# Recognizing a helical patch on a DUF4390 protein

The surface covered by the binder was a short, mostly helical stretch of a DUF4390 domain-containing protein from Gammaproteobacteria. It presented aromatic and aliphatic side chains interspersed with charged ones. The binder was a three-helix miniprotein of 67 residues.

Target sequence: MRTQADIRLASQTGSNQCPSLKHPAGGVYFIYFLLLCSTFTLSPEAFAEEKGIMIVRVSDYQQDNTLLLDSESLFHLPEQVKQAIHHEIPLNFKTEIRLLEETRWMGMTFQRTRFDLEYYTRLYAYGVNHHYVLYNTRNNKVQTFETLESALQTLGTLRAFPIAHLAELHPEQRYTLEMKISLDRWKLPAPLIIESFMDPDWHLESDWFESIIETPKSWQ

Starting binder: QEPDLSGMSKEELVRYLLEQRNPGLSDAEYQELVEKFLEQFPDASEEQMREAAKEYIEYRRRERNRQ

The predicted pose of the binder on its target:
Amino acid sequence: MRTQADIRLASQTGSNQCPSLKHPAGGVYFIYFLLLCSTFTLSPEAFAEEKGIMIVRVSDYQQDNTLLLDSESLFHLPEQVKQAIHHEIPLNFKTEIRLLEETRWMGMTFQRTRFDLEYYTRLYAYGVNHHYVLYNTRNNKVQTFETLESALQTLGTLRAFPIAHLAELHPEQRYTLEMKISLDRWKLPAPLIIESFMDPDWHLESDWFESIIETPKSWQ
Amino acid sequence: QEPDLSGMSKEELVRYLLEQRNPGLSDAEYQELVEKFLEQFPDASEEQMREAAKEYIEYRRRERNRQ
């Protein structure tokens, strides 16, 4: 969908700033001006859906005295980025996970970081049939996929990710999980580093997702 | 035609690459882009930027020789 819009924009001369090359009578110009102002004030719907990476949910639970994390994220890669993958350019996605402890003292609130982890997952394609590979640098796990969609779905899924041993946490303390996923543009091949700086299609970055720990009695 | 990269600072190397990618801007516009680039890539070193510029020049040479 975005690729078709980009193709139409690329094939048009004068871009979007050419509202009319032929100007009929003066009354028609005023009508065109009003229509242009109306359309120009409309919010472009594409901005809300062009983040590229969105963390949809993050949840915590305990098992075997360990605080665990599950998460789901959505990936929407622009066509230019997909084509780079198909030309054997690897993408490195950085996942950052933090556990913050909130302490109240004499009516003041402050936080300290109890757990701060980042790791990379490398996504690349190989072969004439475009098999896709996810390589997780934290545990050296390799997974292969027949479609980019299934690779991205797996990239966006964490299951039973260990955060902390429960003995290291205190009951009656508030904890917040924070999570972010982004494309590391510095790890692109050198010709693409400058392109990735200039072209927002390469700015693939989620917001920080925050989640309050939902099971404090689980500090047994 | 190709500049001597060995004498260029990190900022000059970044500017060189920006000029190759997006020519025709003013000095003030390039200075702003260099500052934004260095802000987005704080770990970039002069040596790394020099290596990136060498790789870009070689990529452009290969692209020109193909067609």

The patch ran from Asp184 to Met198, and every residue numbered above 180 here belongs to the target. Each design was made from, and compared with, the best one so far, called the template. All structures and binding effects were model predictions, and experiments might show otherwise.

## 1. Position 21

Against the template, the arginine 21 to phenylalanine variant lost on predicted affinity. From the binder's first helix, Arg21 had lain against the target's Ile194 and Met198 and formed a salt bridge with Glu195. The variant could not be placed reliably. A ring with no polar group may have been a poor neighbor for that carboxylate.

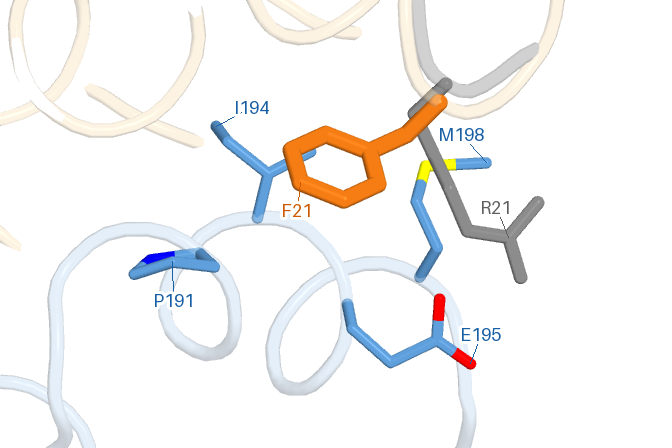
Arginine 21 (gray) to phenylalanine (orange), overlaid on the template's pose beside target Ile194, Glu195 and Met198 (blue). Throughout, dashed lines are the polar contacts of just the one model drawn; some don't hold up in repeat predictions, and the text doesn't count them.

## 2. Positions 21 and 59

Once arginine 21 was changed to glutamate and tyrosine 59 to threonine, the binder was expected to grip more loosely than the template. No dependable pose emerged. Glu21 would have faced the like charge of Glu195, while Thr59, in the third helix, offered less surface to Pro191. Either could have been responsible.

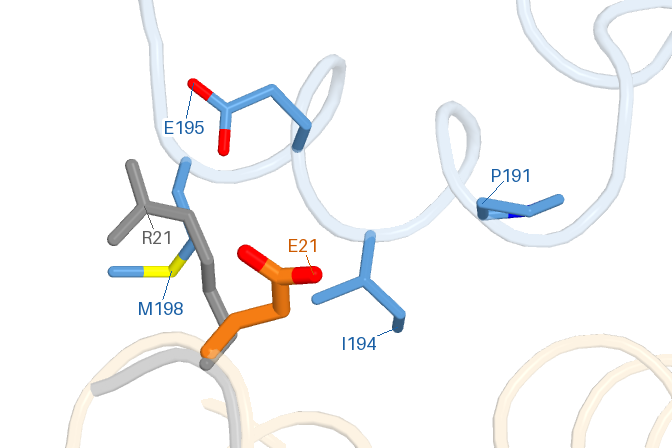
Arginine 21 to glutamate, overlaid on the template's pose near Ile194, Glu195 and Met198.

## 3. Positions 18 and 40

Relative to the template, leucine 18 to phenylalanine with glutamine 40 to methionine seemed to disfavor the modelled complex, whose geometry became uncertain. Leu18 had fitted against Ile194, Phe197 and Met198, where a ring might have been too bulky. Gln40, in the second helix, had touched Phe197 and made a hydrogen bond to Arg185 that methionine was ill suited to replace.

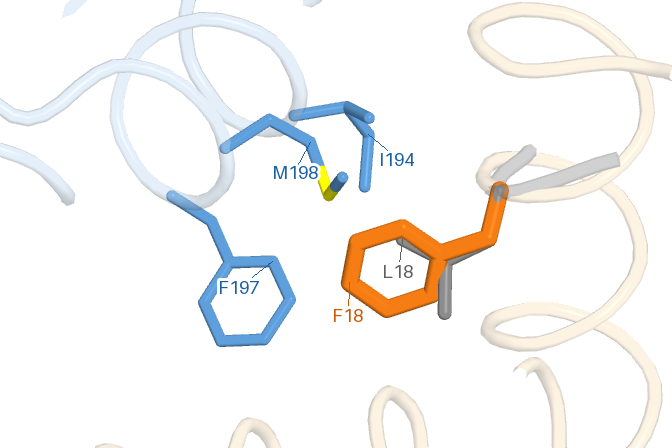
Leucine 18 to phenylalanine, overlaid on the template's pose by Ile194, Phe197 and Met198.

## 4. Positions 33 and 56

With the template as the baseline, leucine 33 to isoleucine and tyrosine 56 to histidine sharply lowered predicted affinity. Leu33 had covered Phe197 and Met198, and Tyr56 had rested on Pro191. Altered branching or a smaller, more polar ring could have spoiled the fit, but no reliable pose was available to tell.

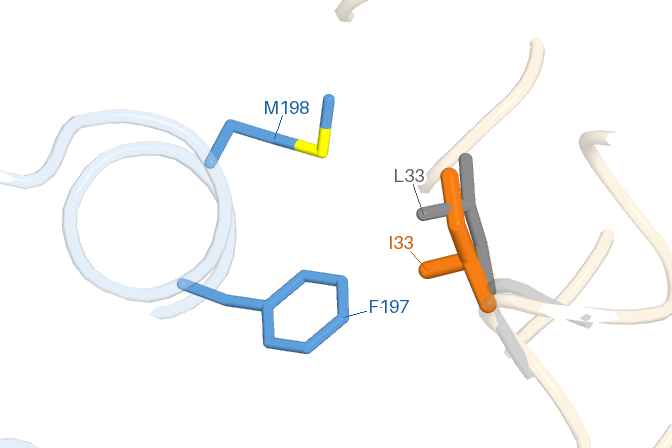
Leucine 33 to isoleucine, overlaid on the template's pose by Phe197 and Met198.

## 5. Position 48

Glutamine 48 to glutamate left a stronger predicted binder, which became the template. Gln48, in the third helix, had packed against Trp186, whereas glutamate only grazed it. Leu18 also drew away from Ile194 and Met198, and Leu33 from Met198. These losses did not explain the gain.

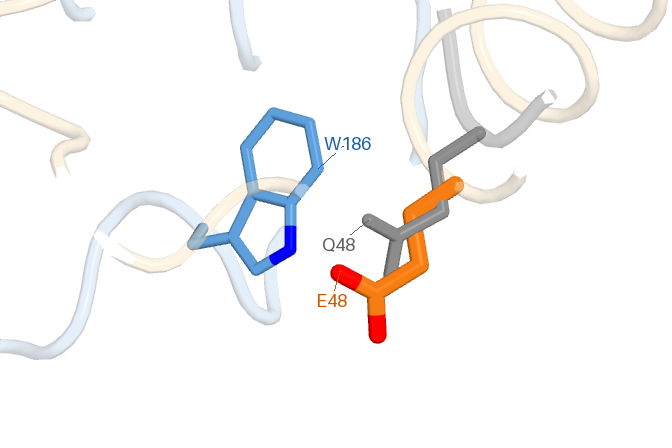
Glutamine 48 to glutamate, with the target's Trp186.

## 6. Position 37

The phenylalanine 37 to tyrosine variant lost heavily to the template on predicted affinity. Phe37 had projected from the second helix onto Ile193, Ile194 and Phe197, and the variant found no convincing pose. The added hydroxyl probably had neither room nor a hydrogen-bonding partner in those nonpolar surroundings.

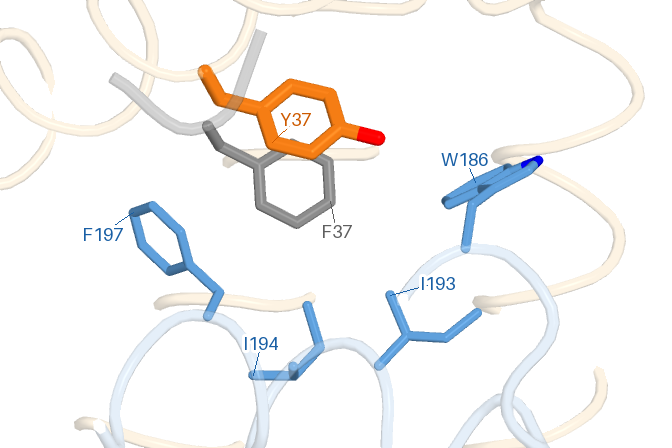
Phenylalanine 37 to tyrosine, overlaid on the template's pose among Trp186, Ile193, Ile194 and Phe197.

## 7. Position 52

With alanine 52 changed to valine, the binder was predicted to grip far more tightly, and this design became the template. From the third helix, alanine had scarcely reached Ala190. Valine met Trp186, Ala190 and Ile193, apparently filling a hydrophobic gap. Around it, Tyr56 gained contact with Ile194, while Phe37 left Ile193 and Phe41 left Phe197.

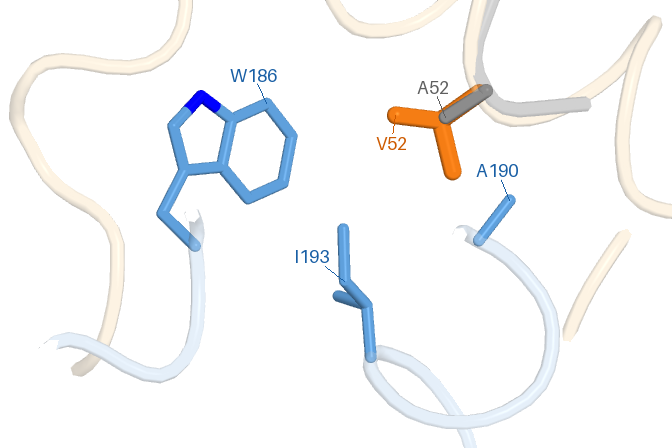
Alanine 52 to valine, with Trp186, Ala190 and Ile193.

## 8. Positions 33, 36, 40 and 48

Together, leucine 33 to phenylalanine, lysine 36 to isoleucine, glutamine 40 to methionine and glutamate 48 to methionine seemed to strongly disfavor the modelled complex. Leu33, Lys36 and Gln40 had all bordered Phe197, while Glu48 had only brushed Trp186. The pose was unresolved, so crowding around Phe197 and loss of the bond to Arg185 remained conjectures.

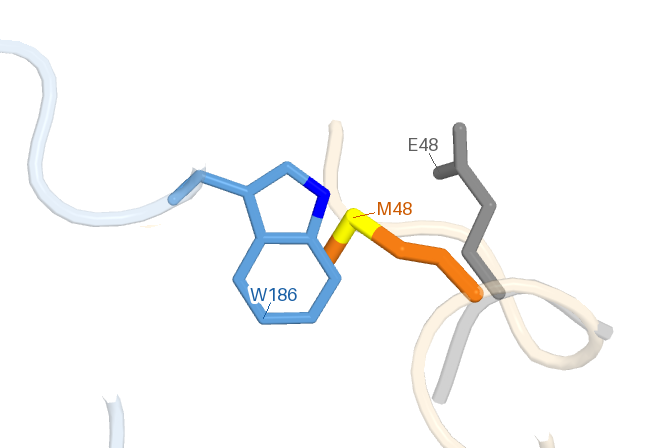
Glutamate 48 to methionine, overlaid on the template's pose near Trp186.

## 9. Positions 48 and 59

Glutamate 48 to leucine with tyrosine 59 to histidine kept predicted affinity near baseline, and the template stood. Leu48 restored packing on Trp186, and His59 still lay on Pro191. Gln40 added packing on Arg185 and a hydrogen bond to His203, and Phe41 regained Phe197, but Tyr56 lost Ile194. The changes may have offset one another.

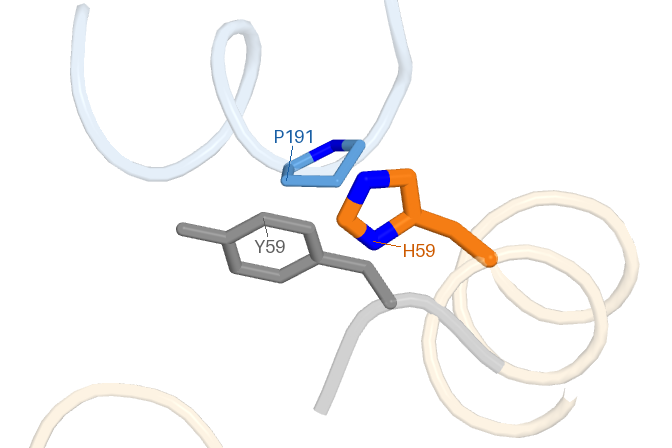
Tyrosine 59 to histidine, with the target's Pro191.

## 10. Position 22

Asparagine 22 to aspartate left an about equally good predicted binder and was not retained. Both forms of this loop residue only skimmed Met198, so the new charge probably mattered little. Arg21 slipped off Ile194 at no evident cost.

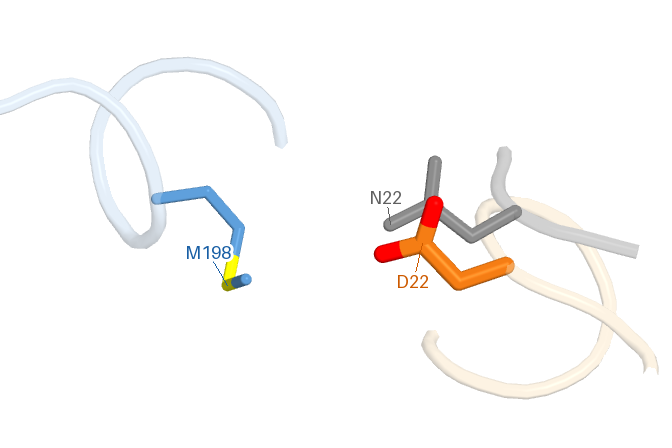
Asparagine 22 to aspartate, with the target's Met198.

## 11. Positions 55 and 59

Against the template, glutamate 55 to lysine with tyrosine 59 to glycine lost on predicted affinity. Lys55 touched Ala190 as glutamate had, and Phe41 regained Phe197, but Gly59 had no side chain to cover Pro191. That loss, or glycine's tendency to destabilize helices, was a plausible cause, although the charge reversal could have contributed.

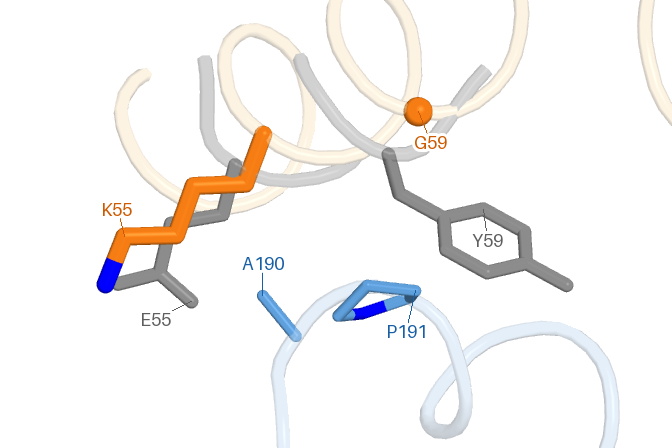
Glutamate 55 to lysine and tyrosine 59 to glycine, with Ala190 and Pro191.

## 12. Positions 21 and 43

After arginine 21 was changed to tyrosine and aspartate 43 to glutamine, the binder was expected to grip more tightly, and both substitutions entered the template. Tyr21 gave up the salt bridge but lay across Ile194, Glu195 and Met198. Its hydroxyl may have suited this partly polar edge better than phenylalanine's bare ring. In the loop, Gln43 reached Trp186, where aspartate had made no lasting contact, and Phe41 returned to Phe197. Neither substitution could be credited alone.

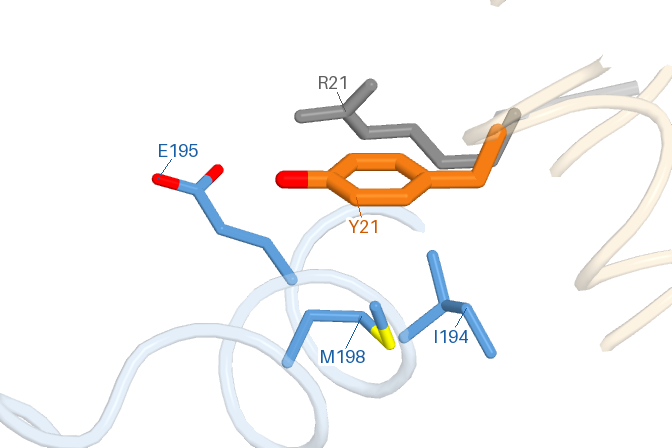
Arginine 21 to tyrosine, with Ile194, Glu195 and Met198.

## 13. Positions 6 and 36

Serine 6 to threonine with lysine 36 to arginine seemed to leave modelled complex formation unaffected, and the template was kept. Loop position 6 stayed clear of the target. Arg36 lay against Phe197 as lysine had, suggesting that either long, basic side chain could serve.

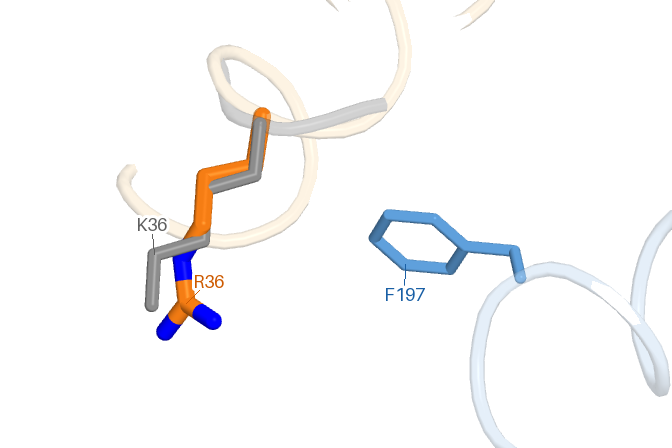
Lysine 36 to arginine, with the target's Phe197.

## 14. Positions 40 and 44

Measured against the template's prediction, glutamine 40 to methionine with alanine 44 to tyrosine greatly lowered computed affinity and left the pose uncertain. Methionine again removed the amide that bonded to Arg185. In the loop, Ala44 had sat against Trp186, where tyrosine may not have fitted. Every design containing Met40 fared worse, but none tested it alone.

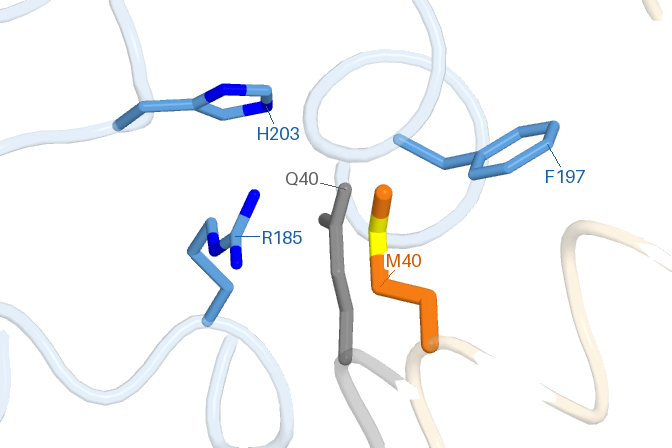
Glutamine 40 to methionine, with Arg185, Phe197 and His203.

## 15. Positions 41 and 52

Phenylalanine 41 to histidine with valine 52 to aspartate left a much weaker predicted binder with no trustworthy pose. From the loop, Phe41 had contacted Arg185, Trp186 and Phe197, while Val52 had nestled among Trp186, Ala190 and Ile193. Burying polar groups there, especially a carboxylate, was probably costly.

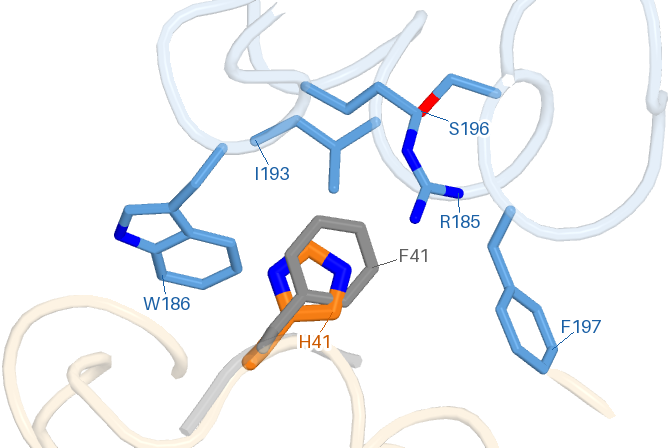
Phenylalanine 41 to histidine, overlaid on the template's pose by Arg185, Trp186 and Phe197.

## 16. Positions 9, 16, 17 and 22

The variant combining serine 9 to asparagine, tyrosine 16 to valine, leucine 17 to alanine and asparagine 22 to glutamate won on predicted affinity and became the template. Positions 9 and 16 stayed off the target, and Glu22 lost a marginal contact with Met198. Ala17 packed against Ile194, which leucine had by then only grazed. Tyr21 left Ile194, Val52 reached it, and Tyr56 packed against Glu195 and hydrogen-bonded to it. The helices may have settled more closely, though no single substitution was isolated.

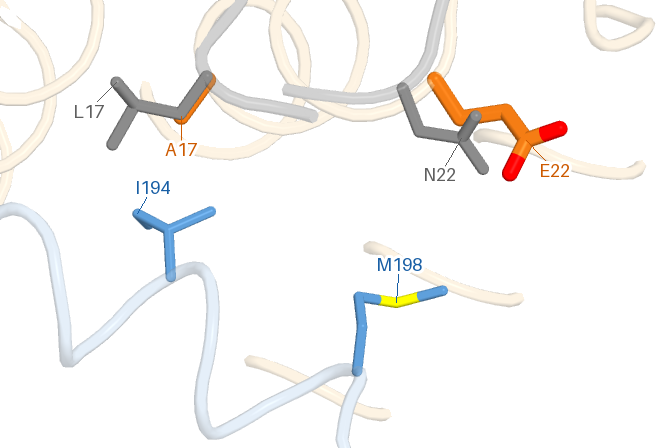
Leucine 17 to alanine and asparagine 22 to glutamate, with Ile194 and Met198.

## 17. Positions 32 and 65

With glutamate 32 changed to alanine and asparagine 65 to glutamate, the binder was predicted to grip about as tightly as the template, which was kept. Neither position, in the second and third helices respectively, engaged the target before or after.

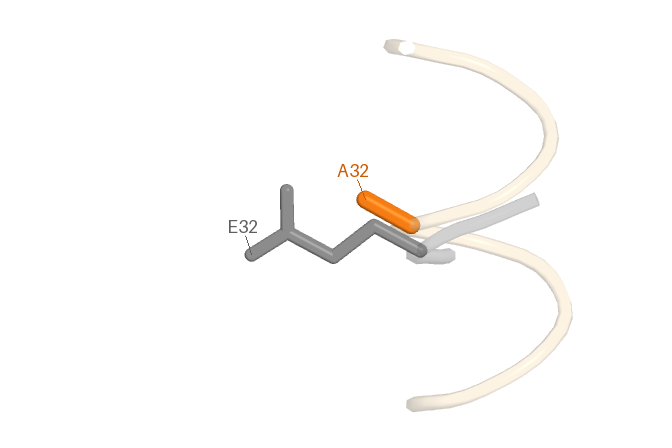
Glutamate 32 to alanine, with no target residue near enough to be drawn.

## 18. Positions 60 and 65

Arginine 60 to lysine with asparagine 65 to glutamate seemed to leave modelled complex formation unchanged, and neither was retained. From the third helix, Arg60 had formed a salt bridge with Glu195, which lysine hardly reached. Glu65 stayed away from the target. The bridge therefore appeared to contribute little.

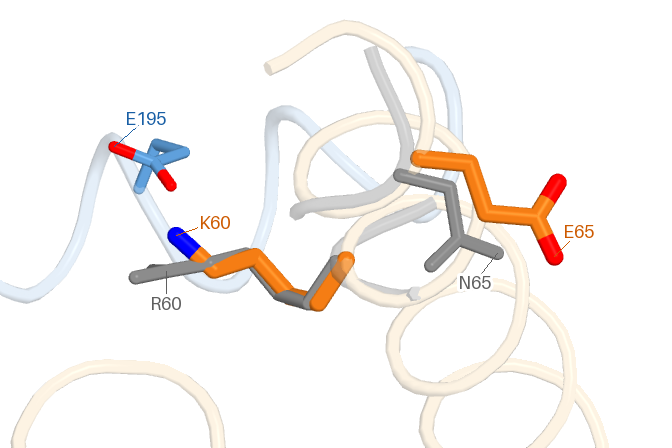
Arginine 60 to lysine and asparagine 65 to glutamate, with Glu195.

## What the target favored

Design 16 was the best overall, with a confidently modelled interface and far better predicted binding than the start. It carried Asn9, Val16, Ala17, Tyr21, Glu22, Gln43, Glu48 and Val52.

Final binder: QEPDLSGMNKEELVRVALEQYEPGLSDAEYQELVEKFLEQFPQASEEEMREVAKEYIEYRRRERNRQ

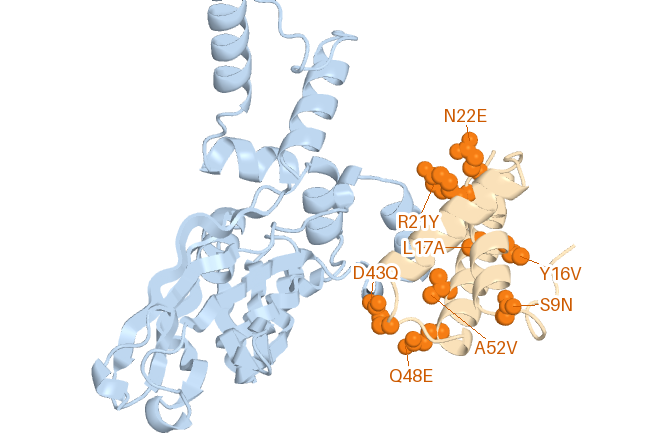
The final complex, with the target pale blue, the binder pale orange and side chains differing from the start as orange spheres.

The predictions favored a closely fitted nonpolar center. The clearest single-substitution evidence supported valine at binder position 52, among the target's Trp186, Ala190, Ile193 and Ile194, and phenylalanine at 37, against Trp186, Ile194 and Phe197. Glutamate at 48 also helped, for unclear reasons.

Combined substitutions suggested keeping the binder's Leu18 and Leu33 against Phe197 and Met198, Phe41 and a small residue at 44 against Trp186, alanine at 17 against Ile194, and a ring at 59 over Pro191. At the rim, the predictions favored side chains combining packing surface with a polar group: Tyr21 and Tyr56 by Glu195, Gln40 by Arg185, Gln43 by Trp186, and lysine or arginine at 36 by Phe197. Individual salt bridges to Glu195 appeared dispensable.

The predictions argued against a hydroxyl at 37 and phenylalanine at 21. More tentatively, they disfavored an acid at 21 or 52, histidine at 41, methionine at 40, glycine at 59, and larger rings at 18, 33 or 44.